The target is a CsbD family protein from Ancylobacter: MATEQFQANFRIVSGVAKEFWGRIAGDGLLAASGRVEQLAGEAALACVRARVRSVPRDLPPTGA

The starting design is an 81-residue minibinder with four helices: SLRRLGARAFRKMMRLLREGRKSFAEIAIEVGEELLREIPPSRRANREAIEEMIRLARSGSSPEEIFIKAAEFLEYKRLNA

In silico complex, binder last:
């Protein structure tokens, strides 16, 4: 839990920094890579938080 | 070239973070000061954004705020250049 959350936050911060350094250097690929890492870290954090705040599984699936 | 400086700055920051001997703020300052020595003075917006990043790091801003606010500052300076 804490390790997964730390890793997700580290990935967000490193992604933001990578984007910044890419924008400084005029390196669109580096900046885009940083943005991708940022989004991936945010998604990972969301997954960690969803597991911690689990919703009960008594809700029916939404199928046709 | 300037592109090489960006990639190198990021790699140095990640190396120092992995070493675990310096705070994020200290690393941002060290990397930023290295870049200021190498970026041409004619690149005022770039240099001013790095200086703002260093200022934020010294003021105790969170790691995420340091880079987000510095990036916003860079955009502002480029729009007003």
């Amino acid at each position: 839990m804490a390790t997964e959350q730390f890793q997700a936050n580290f990935r967000i911060v490193s992604g933001v920094a990578k984007e910044f350094w890419g924008r400084i250097a005029g390196d669109g690929l580096l900046a885009a890579s940083g943005r991708v890492e940022q989004l991936a870290g945010e998604a990972a954090l969301a997954c960690v938080r969803a597991r911690v705040r689990s919703v009960p599984r008594d809700l029916p699936p939404t199928g046709a | 070239s300037l592109r090489r400086l960006g990639a190198r700055a990021f790699r140095k920051m990640m190396r120092l973070l992995r070493e675990g001997r310096k705070s994020f703020a200290e690393i941002a300052i060290e990397v930023g000061e290295e870049l200021l020595r190498e970026i041409p003075p004619s690149r005022r917006a770039n240099r001013e954004a790095i200086e703002e990043m260093i200022r934020l790091a010294r003021s105790g801003s969170s790691p995420e705020e340091i880079f987000i606010k510095a990036a916003e500052f860079l955009e502002y300076k480029r729009l007003n250049a």

The site is a mostly helical stretch of the target. It offers nonpolar side chains (Phe10, Ile12, Val13, Val16, Ala17, Phe20, Trp21, Ile24, Ala25) alongside polar ones (Ser14, Lys18, Arg23, Asp27). Every structure and verdict here comes from computation, not from experiment. Each design mutates the binder that is best so far and is compared with it.

What does M53E/E64D, in helices 3 and 4, do to the starting design?

Prediction: It scores below the start and is dropped. The binder's Met53 lies against target Phe20 and Trp21, while its Glu64 only grazes the target. The variant has no reliable pose. Putting a charge against two aromatic rings is a plausible cost, though the mutations are not separated.

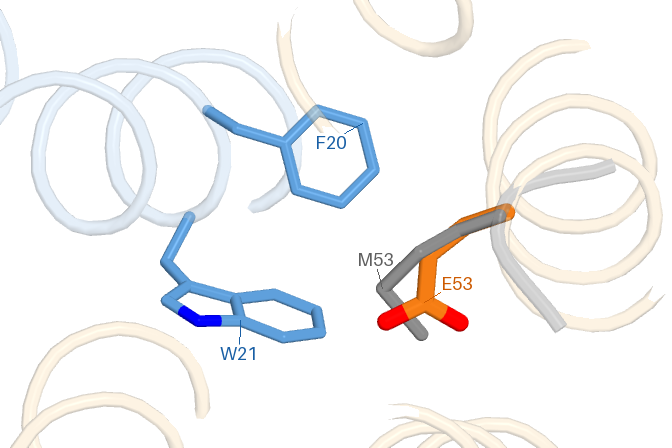
M53E beside target Phe20 and Trp21, with the old side chain gray, the new one orange and target residues blue. Each close-up shows one of several predicted models, with close polar atoms joined by dashes; some don't hold up in repeat predictions, and the text doesn't count them.

How does G32L, in helix 2, fare?

Prediction: It greatly destabilizes the complex and is discarded. The binder's Gly32 just brushes target Trp21, and with leucine the model cannot place the binder confidently. There may be no room here for a large side chain.

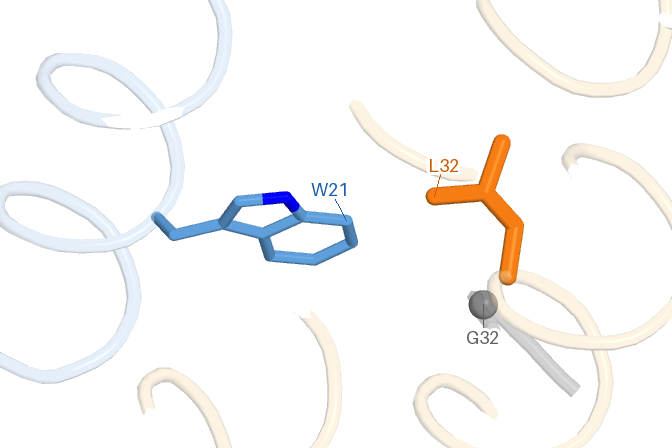
G32L with target Trp21.

What follows from A70G, in helix 4?

Prediction: Binding weakens, so the start is retained. The binder's Ala70 rests on target Phe20, and the glycine variant's pose is uncertain. Glycine removes the contacting methyl group and tends to loosen helices; either effect could matter.

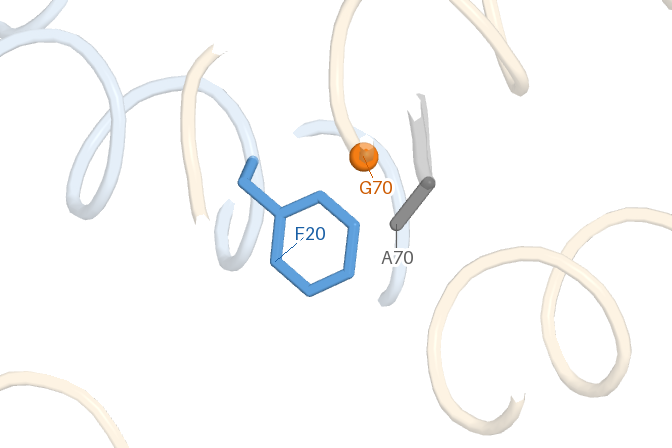
A70G with target Phe20.

Where does F10Q/A71H, in helices 1 and 4, rank?

Prediction: It scores about level with the start and is not adopted. The binder's Gln10 meets target Lys18 and Trp21, as the phenylalanine does. Its His71 leans on target Arg23, which alanine hardly reaches. A ring at position 10 thus seems dispensable, unless the histidine offsets its loss.

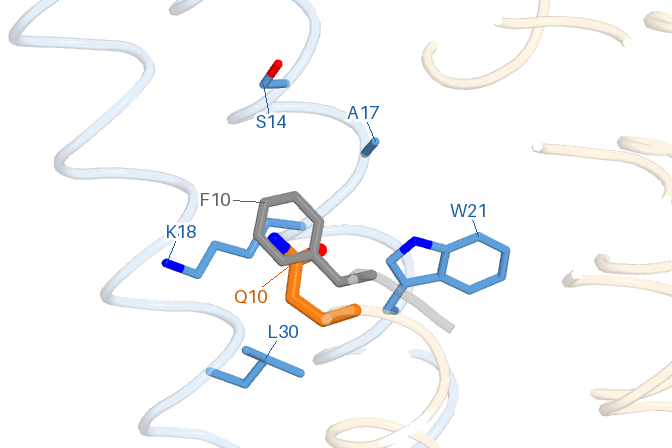
F10Q among target Ser14, Ala17, Lys18, Trp21 and Leu30.

What is the effect of L74P, in helix 4?

Prediction: It stabilizes the complex and becomes the best design so far. The binder's Leu74 covers target Arg23 and Ile24, whereas proline makes no lasting contact. Target Arg23 also loses its salt bridge to binder Glu75 and its backbone hydrogen bond to binder Arg78. In exchange, binder Tyr76 reaches target Phe20 and Arg23, and binder Glu64 meets target Val13. Proline may rearrange the helix end, but these contacts do not clearly explain the gain.

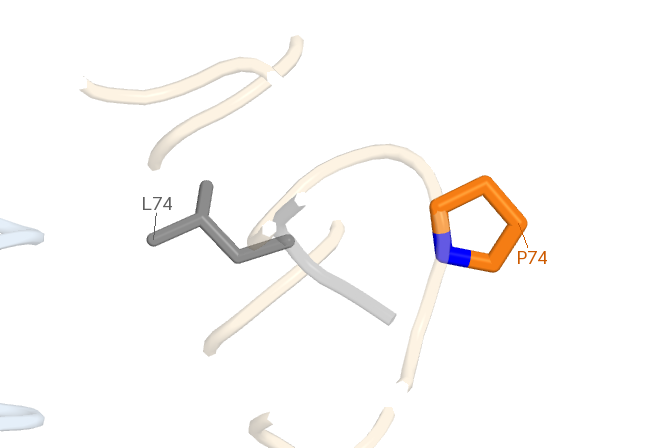
L74P, with the old binder laid onto the new pose and no target residue near enough to draw.

With Pro74 in place, how does F10L/A28I, in helices 1 and 2, compare?

Prediction: It is far inferior by the score and is set aside. The binder's Phe10 sits on target Lys18 and Trp21, while its Ala28 has no stable target contact. No trustworthy pose emerges. Leucine may fit the target poorly, or isoleucine may crowd the binder's own fold.

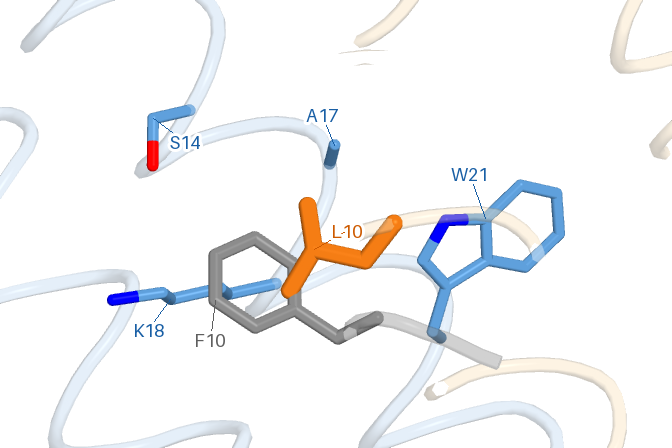
F10L near target Ser14, Ala17, Lys18 and Trp21.

What happens with F10Y/N46E, in helices 1 and 3?

Prediction: Binding strengthens, and both mutations are carried forward. The binder's Tyr10 keeps the contacts with target Lys18 and Trp21 while adding a hydroxyl. At binder position 46, asparagine's hydrogen bond to the backbone of target Ile24 gives way to glutamate packing against that residue. Binder Ala49 gains target Phe20, and binder Met14 loses target Ser14. Neither mutation can take the credit alone.

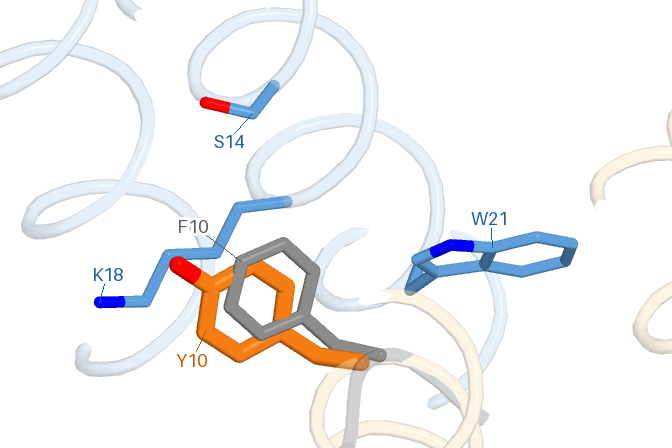
F10Y with target Ser14, Lys18 and Trp21.

How does E64Y/P74L, both in helix 4, score?

Prediction: It scores above the best design so far and replaces it. The binder's Glu64 touches target Val13, whereas Tyr64 lies across target Ile12 and Val16, a nonpolar surface that should suit a ring. Restored Leu74 again covers target Arg23 and Ile24, and binder Arg78 regains its backbone hydrogen bond, while binder Tyr76 and Leu79 lose their contacts. Since proline alone scores above leucine earlier, the tyrosine may drive this gain, but it is not tested separately.

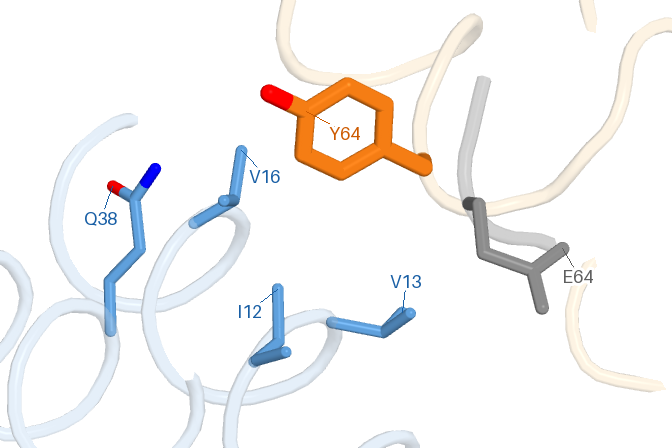
E64Y with target Ile12, Val13, Val16 and Gln38.

What does I50P do in helix 3?

Prediction: It sharply weakens binding and is not kept. The binder's Ile50 presses against target Ile24, and the proline variant cannot be positioned with confidence. Proline probably both shrinks this nonpolar contact and distorts the helix that carries it.

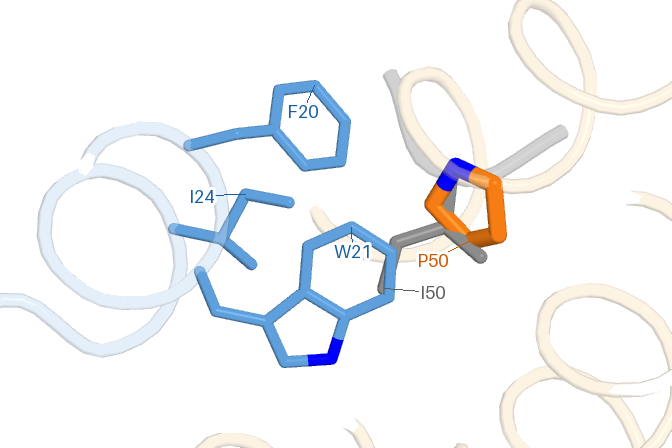
I50P near target Phe20, Trp21 and Ile24.

How does P63A/A71H, both in helix 4, turn out?

Prediction: The score is essentially unchanged, and the best design so far stands. The binder's Ala63 sits closer to target Val13 than proline does. Its His71 reaches target Glu19 and Arg23, where alanine only skims Phe20. However, binder Met14 loses target Phe10 and Ser14, and binder Phe67 trades target Phe20 for Val13. Gains and losses may cancel.

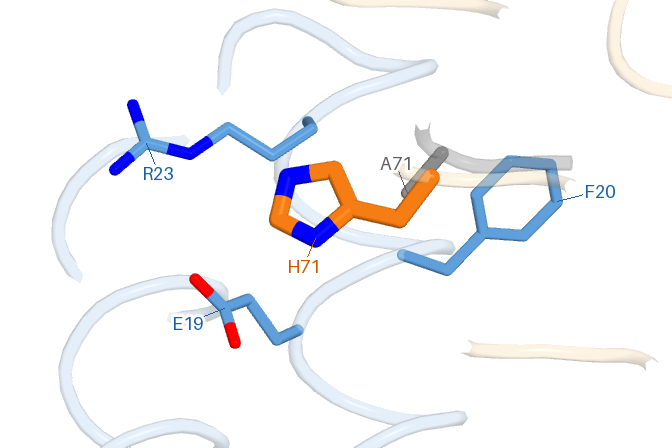
A71H with target Glu19, Phe20 and Arg23.

What comes of Y10L/I66A, in helices 1 and 4?

Prediction: The complex is strongly destabilized, so the pair is dropped. The binder's Leu10 touches target Lys18, Trp21 and Leu30, where tyrosine in this comparison touches only Lys18. Binder position 66 stays clear of the target in both designs. The contacts do not explain the decline; losing isoleucine might undermine the binder's core. Still, both designs with Leu10 fare badly.

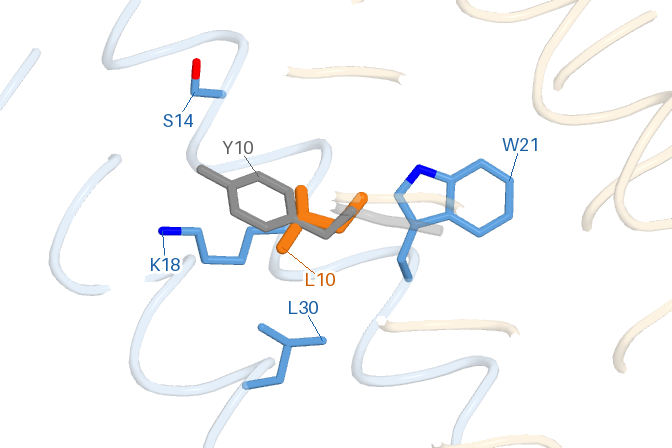
Y10L among target Ser14, Lys18, Trp21 and Leu30.

Where does R3K/A70L, in helices 1 and 4, land?

Prediction: It scores far below the best design so far and is discarded. The binder's Arg3 meets target Asp27 and its Ala70 meets target Phe20, but the variant gives no dependable pose. Lysine preserves the positive charge, so leucine's bulk against the ring is the likelier problem, though this is not isolated.

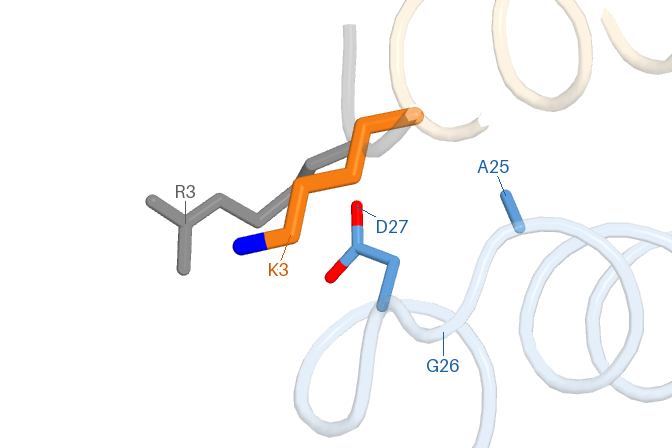
R3K by target Ala25, Gly26 and Asp27.

What about L2I/M53F, in helices 1 and 3?

Prediction: This design is superior by the score and becomes the best design so far. The binder's Ile2 keeps leucine's contact with target Ala25. Its Phe53 takes methionine's place against target Phe20 and Trp21, where a rigid ring may fit better. Binder Tyr10 now hydrogen-bonds to target Ser14 and touches Ala17, and binder Ile50 reaches target Trp21, although binder Met13, Phe24 and Phe67 each give up a contact. The credit belongs to the pair.

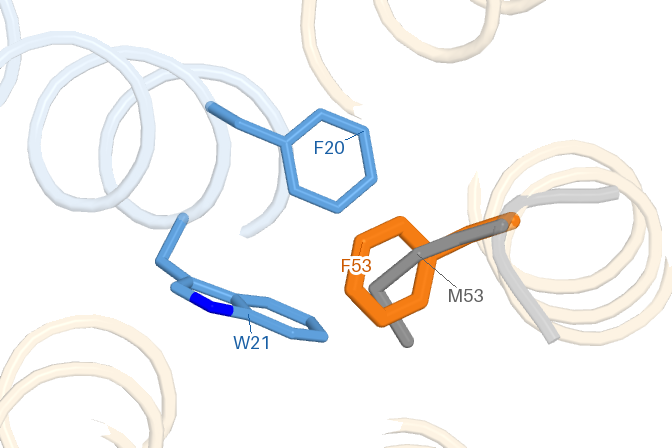
M53F with target Phe20 and Trp21.

How does G6R/I50V, in helices 1 and 3, perform?

Prediction: Binding is much weaker, and neither mutation is kept. The binder's Gly6 lies at the edge of contact with target Trp21, Ala25 and Leu30, and its Ile50 rests on target Trp21 and Ile24. The new arrangement is uncertain. Arginine may overfill a narrow gap, while valine, one carbon shorter than isoleucine, may leave a void.

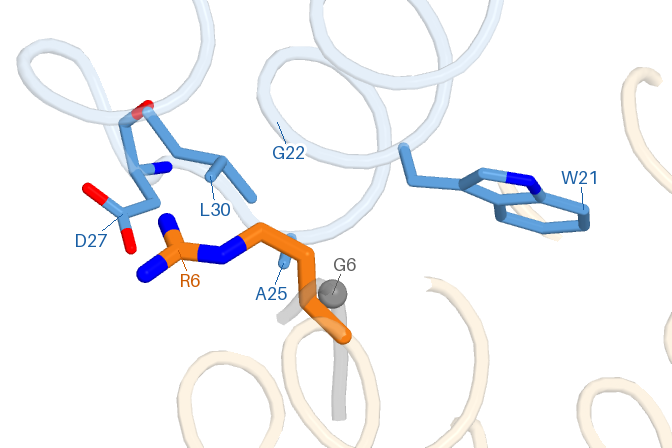
G6R, with the variant laid onto the earlier pose, near target Trp21, Gly22, Ala25, Asp27 and Leu30.

What is the result of L17F/A49N, in helices 1 and 3?

Prediction: The pair is far inferior by the score and is set aside. The binder's Leu17 only brushes target Phe10, and its Ala49 only brushes target Phe20 and Ile24. With no reliable pose for the variant, the cause is unclear. Both replacements are larger, and asparagine brings a polar group to a nonpolar surface.

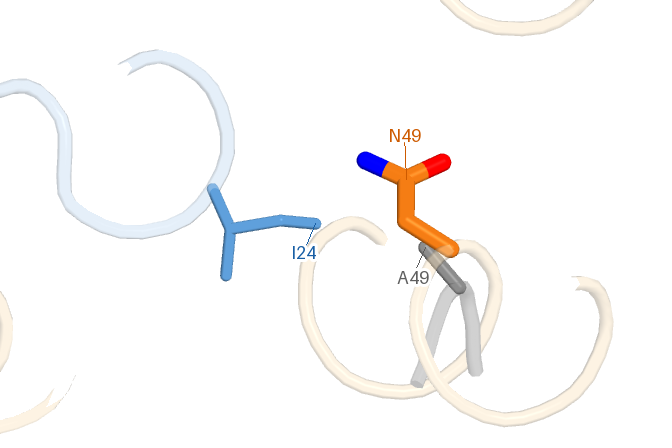
A49N with target Ile24.

How does I2M/I50N, in helices 1 and 3, compare?

Prediction: It destabilizes the complex and is not adopted. The binder's Met2 keeps target Ala25 and adds Ile24. Its Asn50, however, loses isoleucine's contact with target Trp21 and scarcely reaches Ile24. Binder Leu35 also leaves target Trp21, though binder Phe67 gains it. Thinner nonpolar packing at position 50 is a reasonable explanation, consistent with the proline and valine designs.

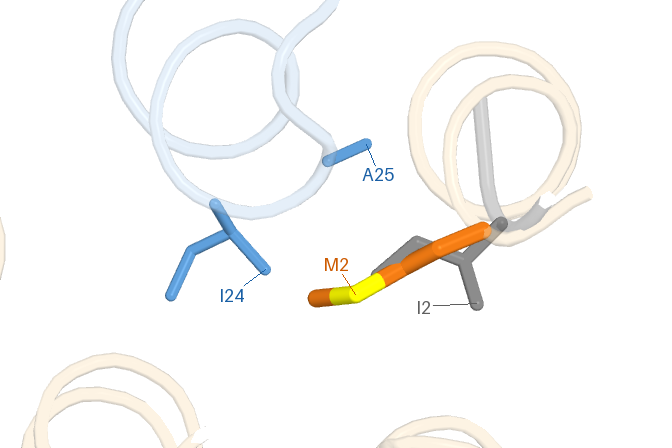
I2M with target Ile24 and Ala25.

What does L35Q/A71P, in helices 2 and 4, bring?

Prediction: It weakens binding greatly and is dropped. The binder's Gln35 still touches target Trp21, but with a polar side chain in place of leucine. Its Pro71 presses on target Phe20, which alanine only grazes, and binder Tyr64 loses target Val16. A poorer partner for tryptophan or a bent helix could be responsible, although the nearby L74P shows that proline is not always costly.

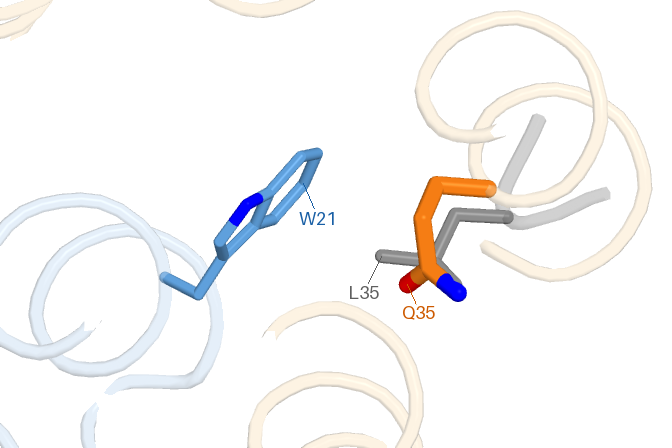
L35Q with target Trp21.

How does L17V/A70E, in helices 1 and 4, score?

Prediction: It falls far below the best design so far, which is retained. The binder's Leu17 has only marginal contact with target Phe10, while its Ala70 sits against target Phe20. The variant's placement is unresolved. Glutamate would push bulk and charge toward that ring, and valine is less suited to helices than leucine, so either could contribute.

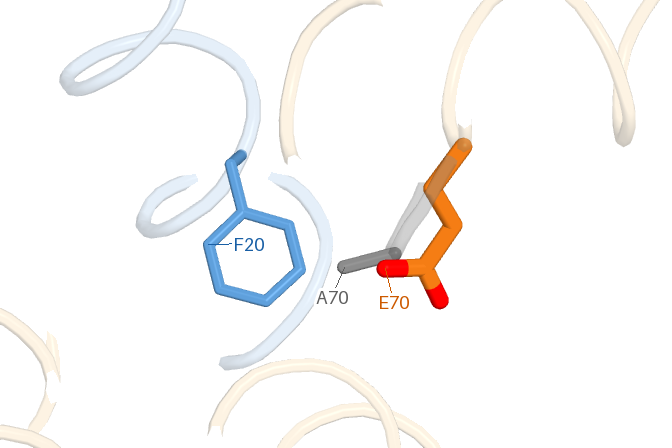
A70E, with the variant laid onto the earlier pose, beside target Phe20.

The best design overall carries L2I/F10Y/N46E/M53F/E64Y, with position 74 back at leucine. It scores far above the start, and its modelled interface is confident.

Its sequence is: SIRRLGARAYRKMMRLLREGRKSFAEIAIEVGEELLREIPPSRRAEREAIEEFIRLARSGSSPYEIFIKAAEFLEYKRLNA

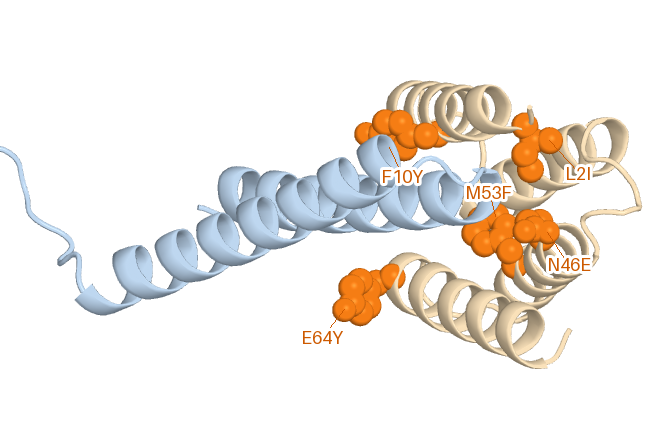
The whole final complex, with the target pale blue, the binder pale orange and side chains that differ from the start as orange spheres.

The predictions favor a binder that surrounds target Phe20, Trp21 and Ile24 with well-fitting nonpolar side chains. On the binder, that means phenylalanine or methionine at 53, isoleucine at 50, leucine at 35 and alanine at 70, supported by Ala9, Met13, Val31 and Phe67. They also favor designs with tyrosine at 10, against target Ser14, Lys18 and Trp21, and at 64, over target Ile12 and Val16, though each arrives with a second mutation. At the margins, binder Ile2 meets target Ala25, Arg3 meets Asp27, Glu46 meets Ile24, and Leu74 and Arg78 engage Arg23.

The predictions disfavor leucine at binder position 32, proline at 50 and glycine at 70, each tested alone. On the weaker evidence of paired mutations, they also argue against bulky residues at 6 and 70, leucine at 10, changes at 17, a shorter side chain at 50, and polar or charged replacements at 35, 49, 50, 53 and 70, beside the target's nonpolar patch.